Q: The target is a bacterial heme-binding protein: MDTLKVKTIHEITFAAAEQLLQFGLKEATKKDLKLSIAIVDRAGQLIAFARMDGASIVTVDVAIGKAKTGAYLQAPSKVFEDFINNGAPSMATTPGILPLQGGVPIIYNNEVIGAVGVSGSTGDSDNEMATNIAKAF

The starting binder is an antibody Fv: VH: EVQLQQSGAELVKPGASVKLSCTASGFLLRFYEMHWVKQRPEKGLEWIGRIFPKFGFTKYDPKFQDKATITADTSSNTAYLQLSSLTSEDTAVYYCAGEYYYDMEYWGQGTTLTVSS VL: DIQMTQSPASLSASVGETVTITCRASGNIGNKLAWYQQKQGKSPQLLVYNAKFLADGVPSRFSGSGSGTQYSLKINSLQPEDFGSYYCQHYGSQLYTFGGGTKLEIK

Folding the sequences together gives this model.
Amino acid sequence: MDTLKVKTIHEITFAAAEQLLQFGLKEATKKDLKLSIAIVDRAGQLIAFARMDGASIVTVDVAIGKAKTGAYLQAPSKVFEDFINNGAPSMATTPGILPLQGGVPIIYNNEVIGAVGVSGSTGDSDNEMATNIAKAF
Amino acid sequence: EVQLQQSGAELVKPGASVKLSCTASGFLLRFYEMHWVKQRPEKGLEWIGRIFPKFGFTKYDPKFQDKATITADTSSNTAYLQLSSLTSEDTAVYYCAGEYYYDMEYWGQGTTLTVSS
Amino acid sequence: DIQMTQSPASLSASVGETVTITCRASGNIGNKLAWYQQKQGKSPQLLVYNAKFLADGVPSRFSGSGSGTQYSLKINSLQPEDFGSYYCQHYGSQLYTFGGGTKLEIK
Repeated sequence: MDTLKVKTIHEITFAAAEQLLQFGLKEATKKDLKLSIAIVDRAGQLIAFARMDGASIVTVDVAIGKAKTGAYLQAPSKVFEDFINNGAPSMATTPGILPLQGGVPIIYNNEVIGAVGVSGSTGDSDNEMATNIAKAF
Repeated sequence: EVQLQQSGAELVKPGASVKLSCTASGFLLRFYEMHWVKQRPEKGLEWIGRIFPKFGFTKYDPKFQDKATITADTSSNTAYLQLSSLTSEDTAVYYCAGEYYYDMEYWGQGTTLTVSS
Repeated sequence: DIQMTQSPASLSASVGETVTITCRASGNIGNKLAWYQQKQGKSPQLLVYNAKFLADGVPSRFSGSGSGTQYSLKINSLQPEDFGSYYCQHYGSQLYTFGGGTKLEIK
């Protein structure tokens, strides 16, 4: 059996991440929300970030952590939150995971190419915003 | 094109078990929460449960907890519903549905299960 | 456990009419409610999520509204393709519960 030694992957560009960030800031302004929004690459490394005026300082690391979690899981961070809240609290100890909804992968051609993280409102509102930003890709 | 293709109709005897399948094309199951929904003739929709295939995490409606087992195989891009100890009350159409962005966005065509002696 | 009571169970209407279907939850569900359409012999299709947002491709004649325990789906200017069954569905963090359904028939 031949073993592949390398693989080709897609990665979101800064230009696309910046466009997604600006889309998110516009949507937050329309809804009178004060958010931090983070866009990370598929490895969870930060590409673009904004903290709106009025977003609390805690939202900075939380938005980035949610985005990283979306990238690491290659799944919405809501998945872990849901299972933790429903009888699996030990999953909260998973290293490198912030199990709060609001982290959503960006998908291109069935491949995770990055992720979005949002913090500053309710969990449901943060997750809806992150989803809408990721979908706008 | 995103599609969920379900296995063909089943006719089985009471007391048996059956395993229904739902294969995705156009997307990878590991990105979706997959749901199973029951619909009996002249009845509404009943949620059975869900799985997140990447991690194998499941949740069931309590009334299906002892009836249904939901599994997935991400390598074959297929979700499964196993129903045990079949009775006439299990005669229904069974749907699989995928959730990624919003609730159940994509639905399979349904599989008819008939339990008859 | 949240129970969903959907009404009416059956509704007759003519093309061009406006109809409203209601769904009542046994407790506050915080707008975590979806509406589905199922045409005769077909799979369900998502119409509305989070009580009021239209799913992709859903015509603007559909609208969802409500809060707390009371929710509605309104269909303005009914078209022939709108006849079929409609279901509300609560999707709390853990369990998904469908309403009993409303059959919308041509008068």

Where does it sit?

A: On a mostly helical site that includes target Leu73 to Asn86 and Asp124 to Lys135, plus a strand-and-loop patch around Ile107 and Asn110. All structures and outcomes here are computed predictions, untested by experiment. HC and LC mark the binder's heavy and light chains, each numbered sequentially.

Q: What do HC Phe27Tyr, Phe31Val and Phe55Tyr do?

A: The variant ranks far worse. In the parent, HC Phe31 in CDR-H1 rests against target Ile107, Asn110 and Val112, HC Phe55 in CDR-H2 covers target Leu73 and Phe80, and HC Phe27 grazes target Asn110. The variant cannot be placed reliably, so disrupted hydrophobic packing is only a guess.

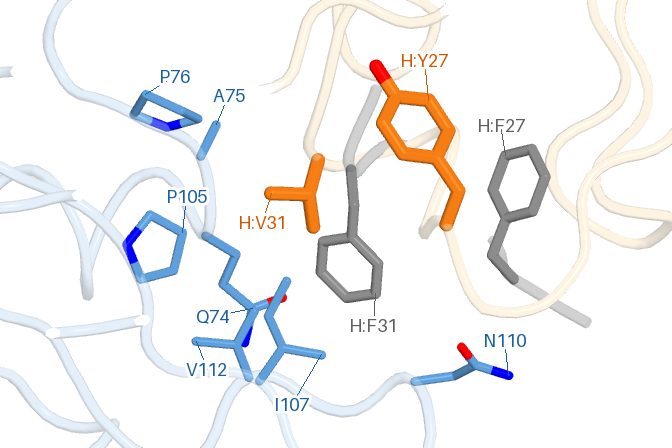
HC Phe31Val and Phe27Tyr, old side chains gray and new ones orange, with target Ile107, Asn110 and Val112 in blue. The close-ups each come from a single predicted structure, whose polar contacts are dashed; some don't hold up in repeat predictions, and the text doesn't count them.

Q: And HC Leu28Ala and Tyr100Phe with LC Gly30Lys?

A: The modelled interface improves, and this becomes the parent. HC Ala28 still lies against target Asn110 and adds a backbone hydrogen bond, perhaps because a smaller side chain allows a closer approach. HC Phe100 in CDR-H3 meets target Ile107 as tyrosine does, and LC Lys30 finds no lasting partner.

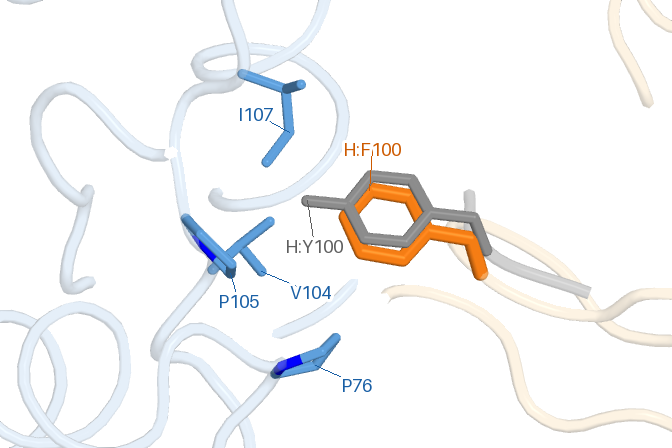
HC Tyr100Phe with target Pro76, Val104, Pro105 and Ile107.

Q: What about HC Ala28Ser, Glu33Ile and Glu99Phe?

A: Predicted affinity hardly moves, so the parent stays. HC Ser28 keeps the backbone bond, and HC Ile33 removes a negative charge near target Asp82, but neither it nor HC Phe99 engages the target. Contacts lost elsewhere, with target Ala75, Phe80 and Asn132, may offset any relief.

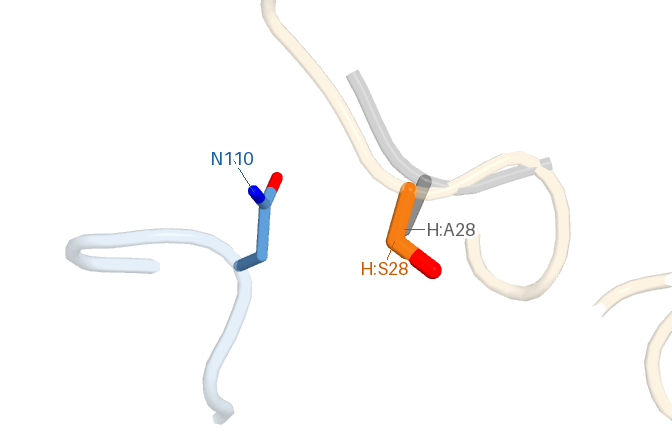
HC Ala28Ser with target Asn110.

Q: HC Phe57Tyr and Tyr101Val with LC Tyr49Ser?

A: These rank far worse, with no dependable pose. The parent's HC Phe57 nestles against target Phe80, Phe83 and Met91, and HC Tyr101 against target Thr131 and Lys135, while framework LC Tyr49 only brushes target Asn132. A hydroxyl may suit the greasy patch poorly, or valine may lack reach.

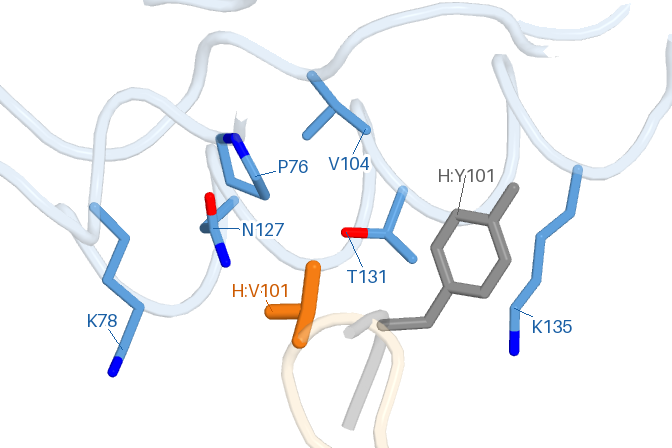
HC Tyr101Val with target Val104, Thr131 and Lys135.

Q: How do HC Lys54Thr, Glu99Ala and Tyr101Lys fare?

A: Predicted affinity falls steeply, and the placement is again uncertain. HC Lys54 and Glu99 have little contact in the parent, so suspicion falls on losing the HC Tyr101 ring, though no variant isolates it.

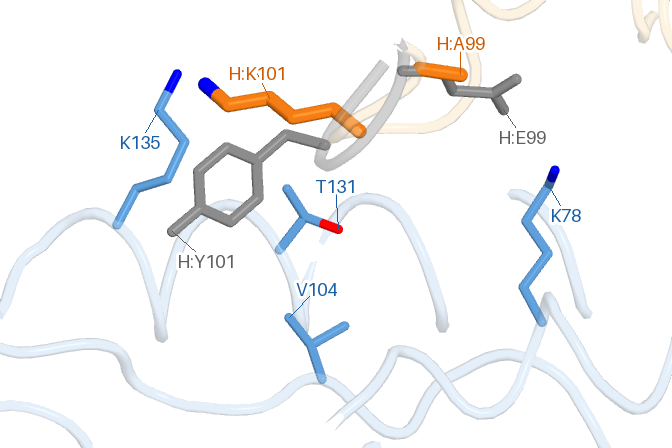
HC Tyr101Lys and Glu99Ala, overlaid on the parent's pose, with target Lys78, Thr131 and Lys135.

Q: And HC Phe27Leu and Phe31Asp with LC Tyr49Arg?

A: This variant is predicted to bind much more weakly, and its pose is unreliable. HC Phe27 and LC Tyr49 only skim the target, whereas HC Asp31 would put a charge against hydrophobic target Ile107 and Val112, a plausible penalty.

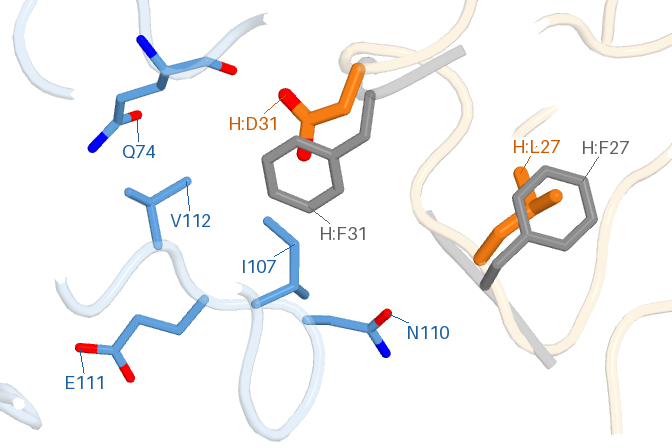
HC Phe31Asp and Phe27Leu, overlaid on the parent's pose, with target Ile107, Asn110 and Val112.

Q: What of HC Tyr102Phe with LC Lys30Ser and Asn50Gly?

A: The ranking is essentially unchanged, and the parent stays. HC residue 102 trades packing on target Thr131 and a hydrogen bond to Asn132 for packing on Lys135. LC Ser30 and Gly50 merely graze target Asp124 and Glu128, respectively.

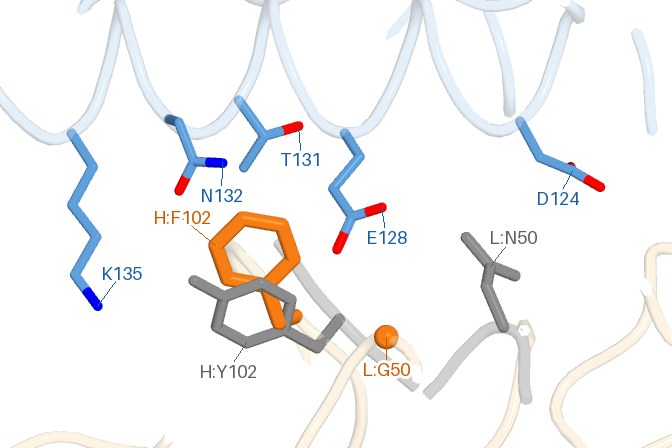
HC Tyr102Phe and LC Asn50Gly with target Glu128, Thr131, Asn132 and Lys135.

Q: HC Phe100Tyr with LC Tyr49Met and Asn50Met?

A: The modelled interaction is about as strong as before, so none is kept. LC Met50 gains packing on target Glu128 and Asn132, while target Lys135 brushes LC Met49 and forms a salt bridge with HC Asp103. However, HC residue 100 leaves target Ile107 and HC Tyr102 loses its hydrogen bond, so the changes may cancel.

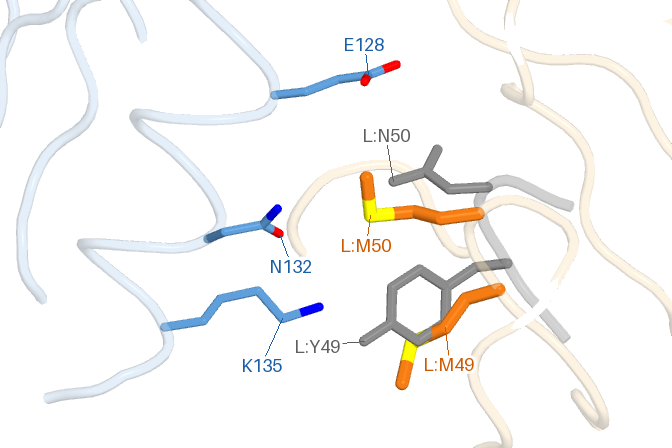
LC Asn50Met and Tyr49Met, the parent overlaid on the variant's pose, with target Glu128, Asn132 and Lys135.

Q: What happens with HC Glu33Asp, Phe55Thr and Phe57Asn?

A: The variant ranks far worse and has no trustworthy pose. Small polar side chains probably cannot replace the rings covering target Leu73, Phe80, Phe83 and Met91. HC Asp33 also retains the negative charge that sits near target Asp82 in the parent.

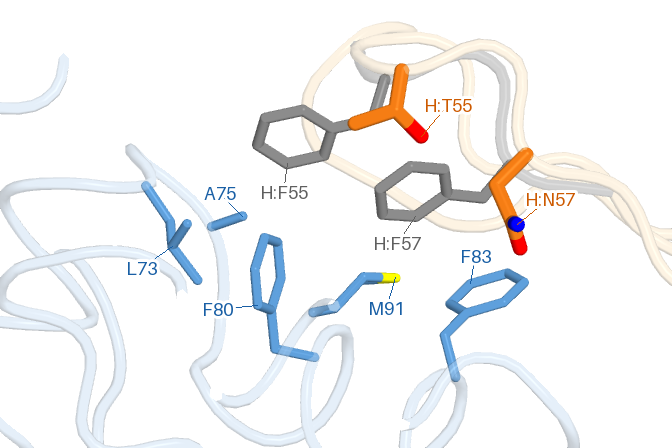
HC Phe55Thr and Phe57Asn, overlaid on the parent's pose, with target Leu73, Phe80, Phe83 and Met91.

Q: And HC Phe31Leu with Phe100Leu?

A: Predicted affinity rises, and both carry forward. HC Leu31 holds target Ile107 and Asn110 but gives up Val112, and HC Leu100 only just reaches target Ile107. The contacts don't explain the gain, but neither position appears to need a ring.

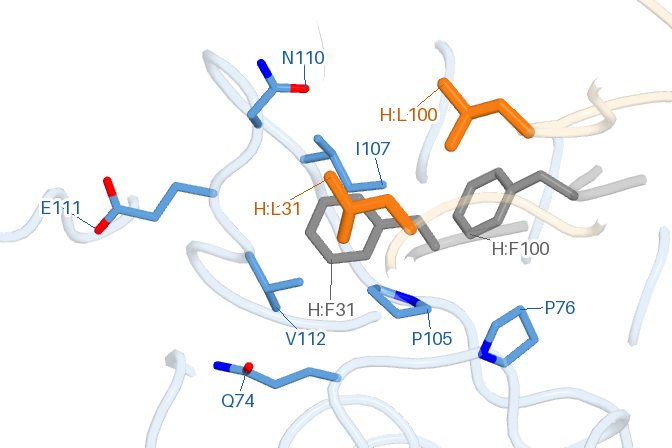
HC Phe31Leu and Phe100Leu with target Ile107, Asn110 and Val112.

Q: How about HC Glu33Tyr and Tyr102Phe?

A: The modelled interaction gets much stronger, making this the parent. HC Glu33 only grazes target Lys78, whereas tyrosine settles against target Val79. HC Phe102 lies against target Thr131 and Asn132, without the hydrogen bond. Since HC Tyr102Phe and Glu33Ile each appear in a neutral variant, the new ring at HC position 33 is the likelier cause, beyond simply removing a charge.

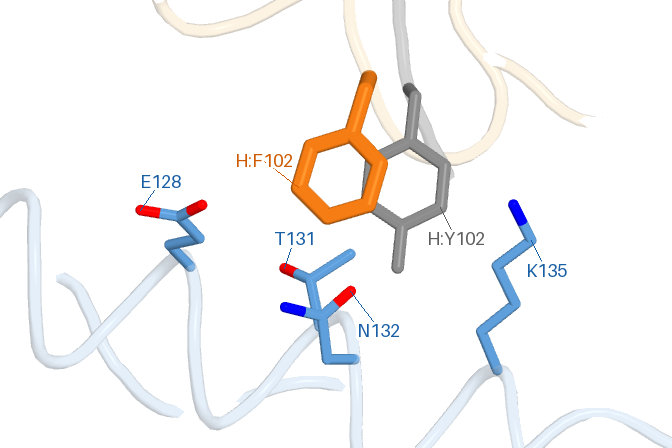
HC Tyr102Phe with target Glu128, Thr131, Asn132 and Lys135.

Q: HC Ala28Ser, Lys54Leu and Phe57Val?

A: The modelled interface deteriorates sharply. HC Phe57 spans target Val79, Phe80 and Phe83, but the smaller valine reaches only Phe83. HC Leu54 remains peripheral, while HC Ser28, Arg30 and Leu31 all lose contacts with target Asn110. That serine keeps its bond in an earlier variant, so the missing ring is the stronger suspect.

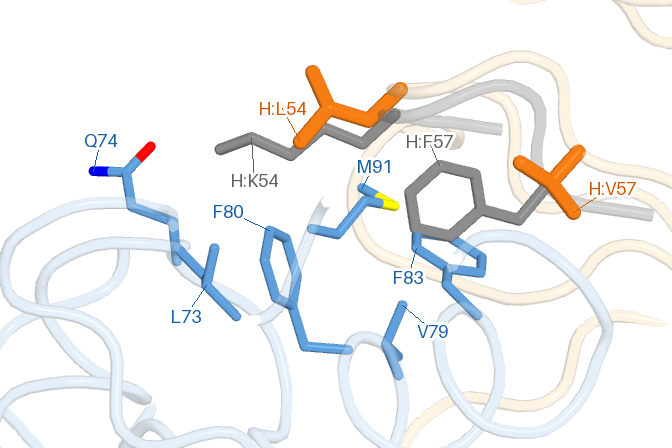
HC Phe57Val and Lys54Leu with target Leu73, Val79, Phe80 and Phe83.

Q: What about HC Tyr32Trp and Phe57Asp with LC Lys32Arg?

A: Binding is predicted to be far weaker. HC Asp57 still touches target Phe83 but loses Val79 and Phe80, and probably repels nearby Asp82. HC Trp32 loses the tyrosine's contact with target Ile107, while LC Arg32 preserves the salt bridge to target Asp124.

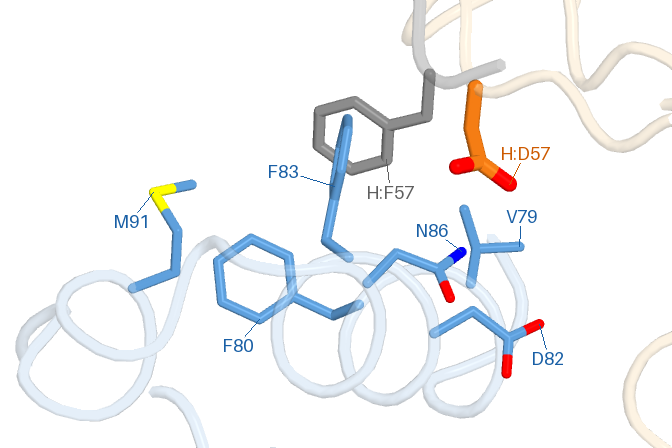
HC Phe57Asp with target Val79, Phe80, Asp82 and Phe83.

Q: And HC Phe52Tyr with LC Phe53Asp and Gly92Lys?

A: This variant ranks better and is kept. HC Tyr52 stays on target Ala75 and Val79 but leaves Pro76, and neither new LC residue makes a steady contact. Elsewhere, LC Tyr91 gains a hydrogen bond to target Lys78 and LC Lys32 loses its salt bridge, so the cause is unclear.

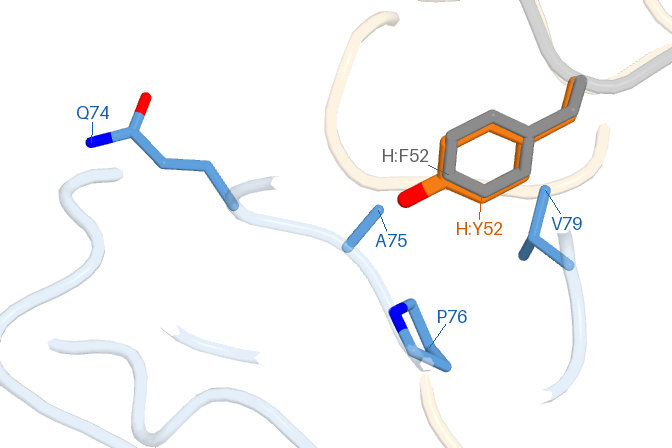
HC Phe52Tyr with target Ala75, Pro76 and Val79.

Q: Which design is best overall?

A: That one, which ranks far better than the start. It carries HC Leu28Ala, Phe31Leu, Glu33Tyr, Phe52Tyr, Tyr100Leu and Tyr102Phe, with LC Gly30Lys, Phe53Asp and Gly92Lys.

Its sequence is: VH: EVQLQQSGAELVKPGASVKLSCTASGFALRLYYMHWVKQRPEKGLEWIGRIYPKFGFTKYDPKFQDKATITADTSSNTAYLQLSSLTSEDTAVYYCAGELYFDMEYWGQGTTLTVSS VL: DIQMTQSPASLSASVGETVTITCRASGNIKNKLAWYQQKQGKSPQLLVYNAKDLADGVPSRFSGSGSGTQYSLKINSLQPEDFGSYYCQHYKSQLYTFGGGTKLEIK

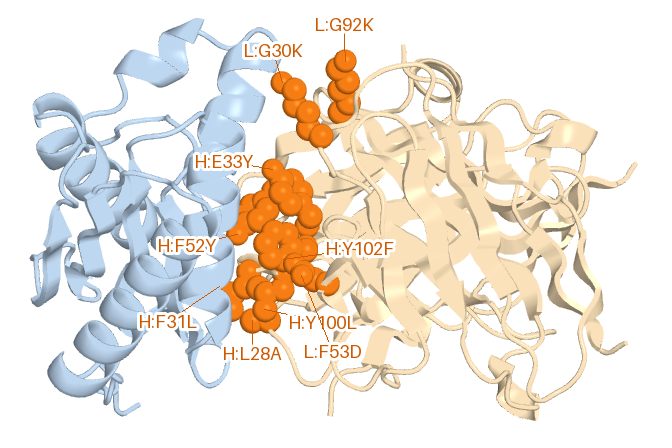
The whole final complex, target pale blue and binder pale orange, with side chains that differ from the start as orange spheres.

Q: So what does this target want from a binder?

A: The predictions favor aromatic rings on the helical surfaces: HC Tyr33, Tyr52, Phe55 and Phe57 over target Leu73, Ala75, Val79, Phe80 and Phe83, and HC Tyr101 and Phe102 along target Thr131 and Lys135. Near target Ile107 and Asn110, they favor leucine at HC 31 and a small residue at HC 28.

Polar partners complete the modelled interface: HC Arg50 with target Asp82, HC Lys59 and LC Gln94 with target Asn86, LC Tyr91 with target Lys78, and LC Asp56 with target Lys135.

The predictions disfavor replacing HC Phe55, Phe57 or Tyr101, especially with small or charged residues, and valine or aspartate at HC 31 alongside changes to HC Phe27. Because the mutations come in groups, each preference remains an inference.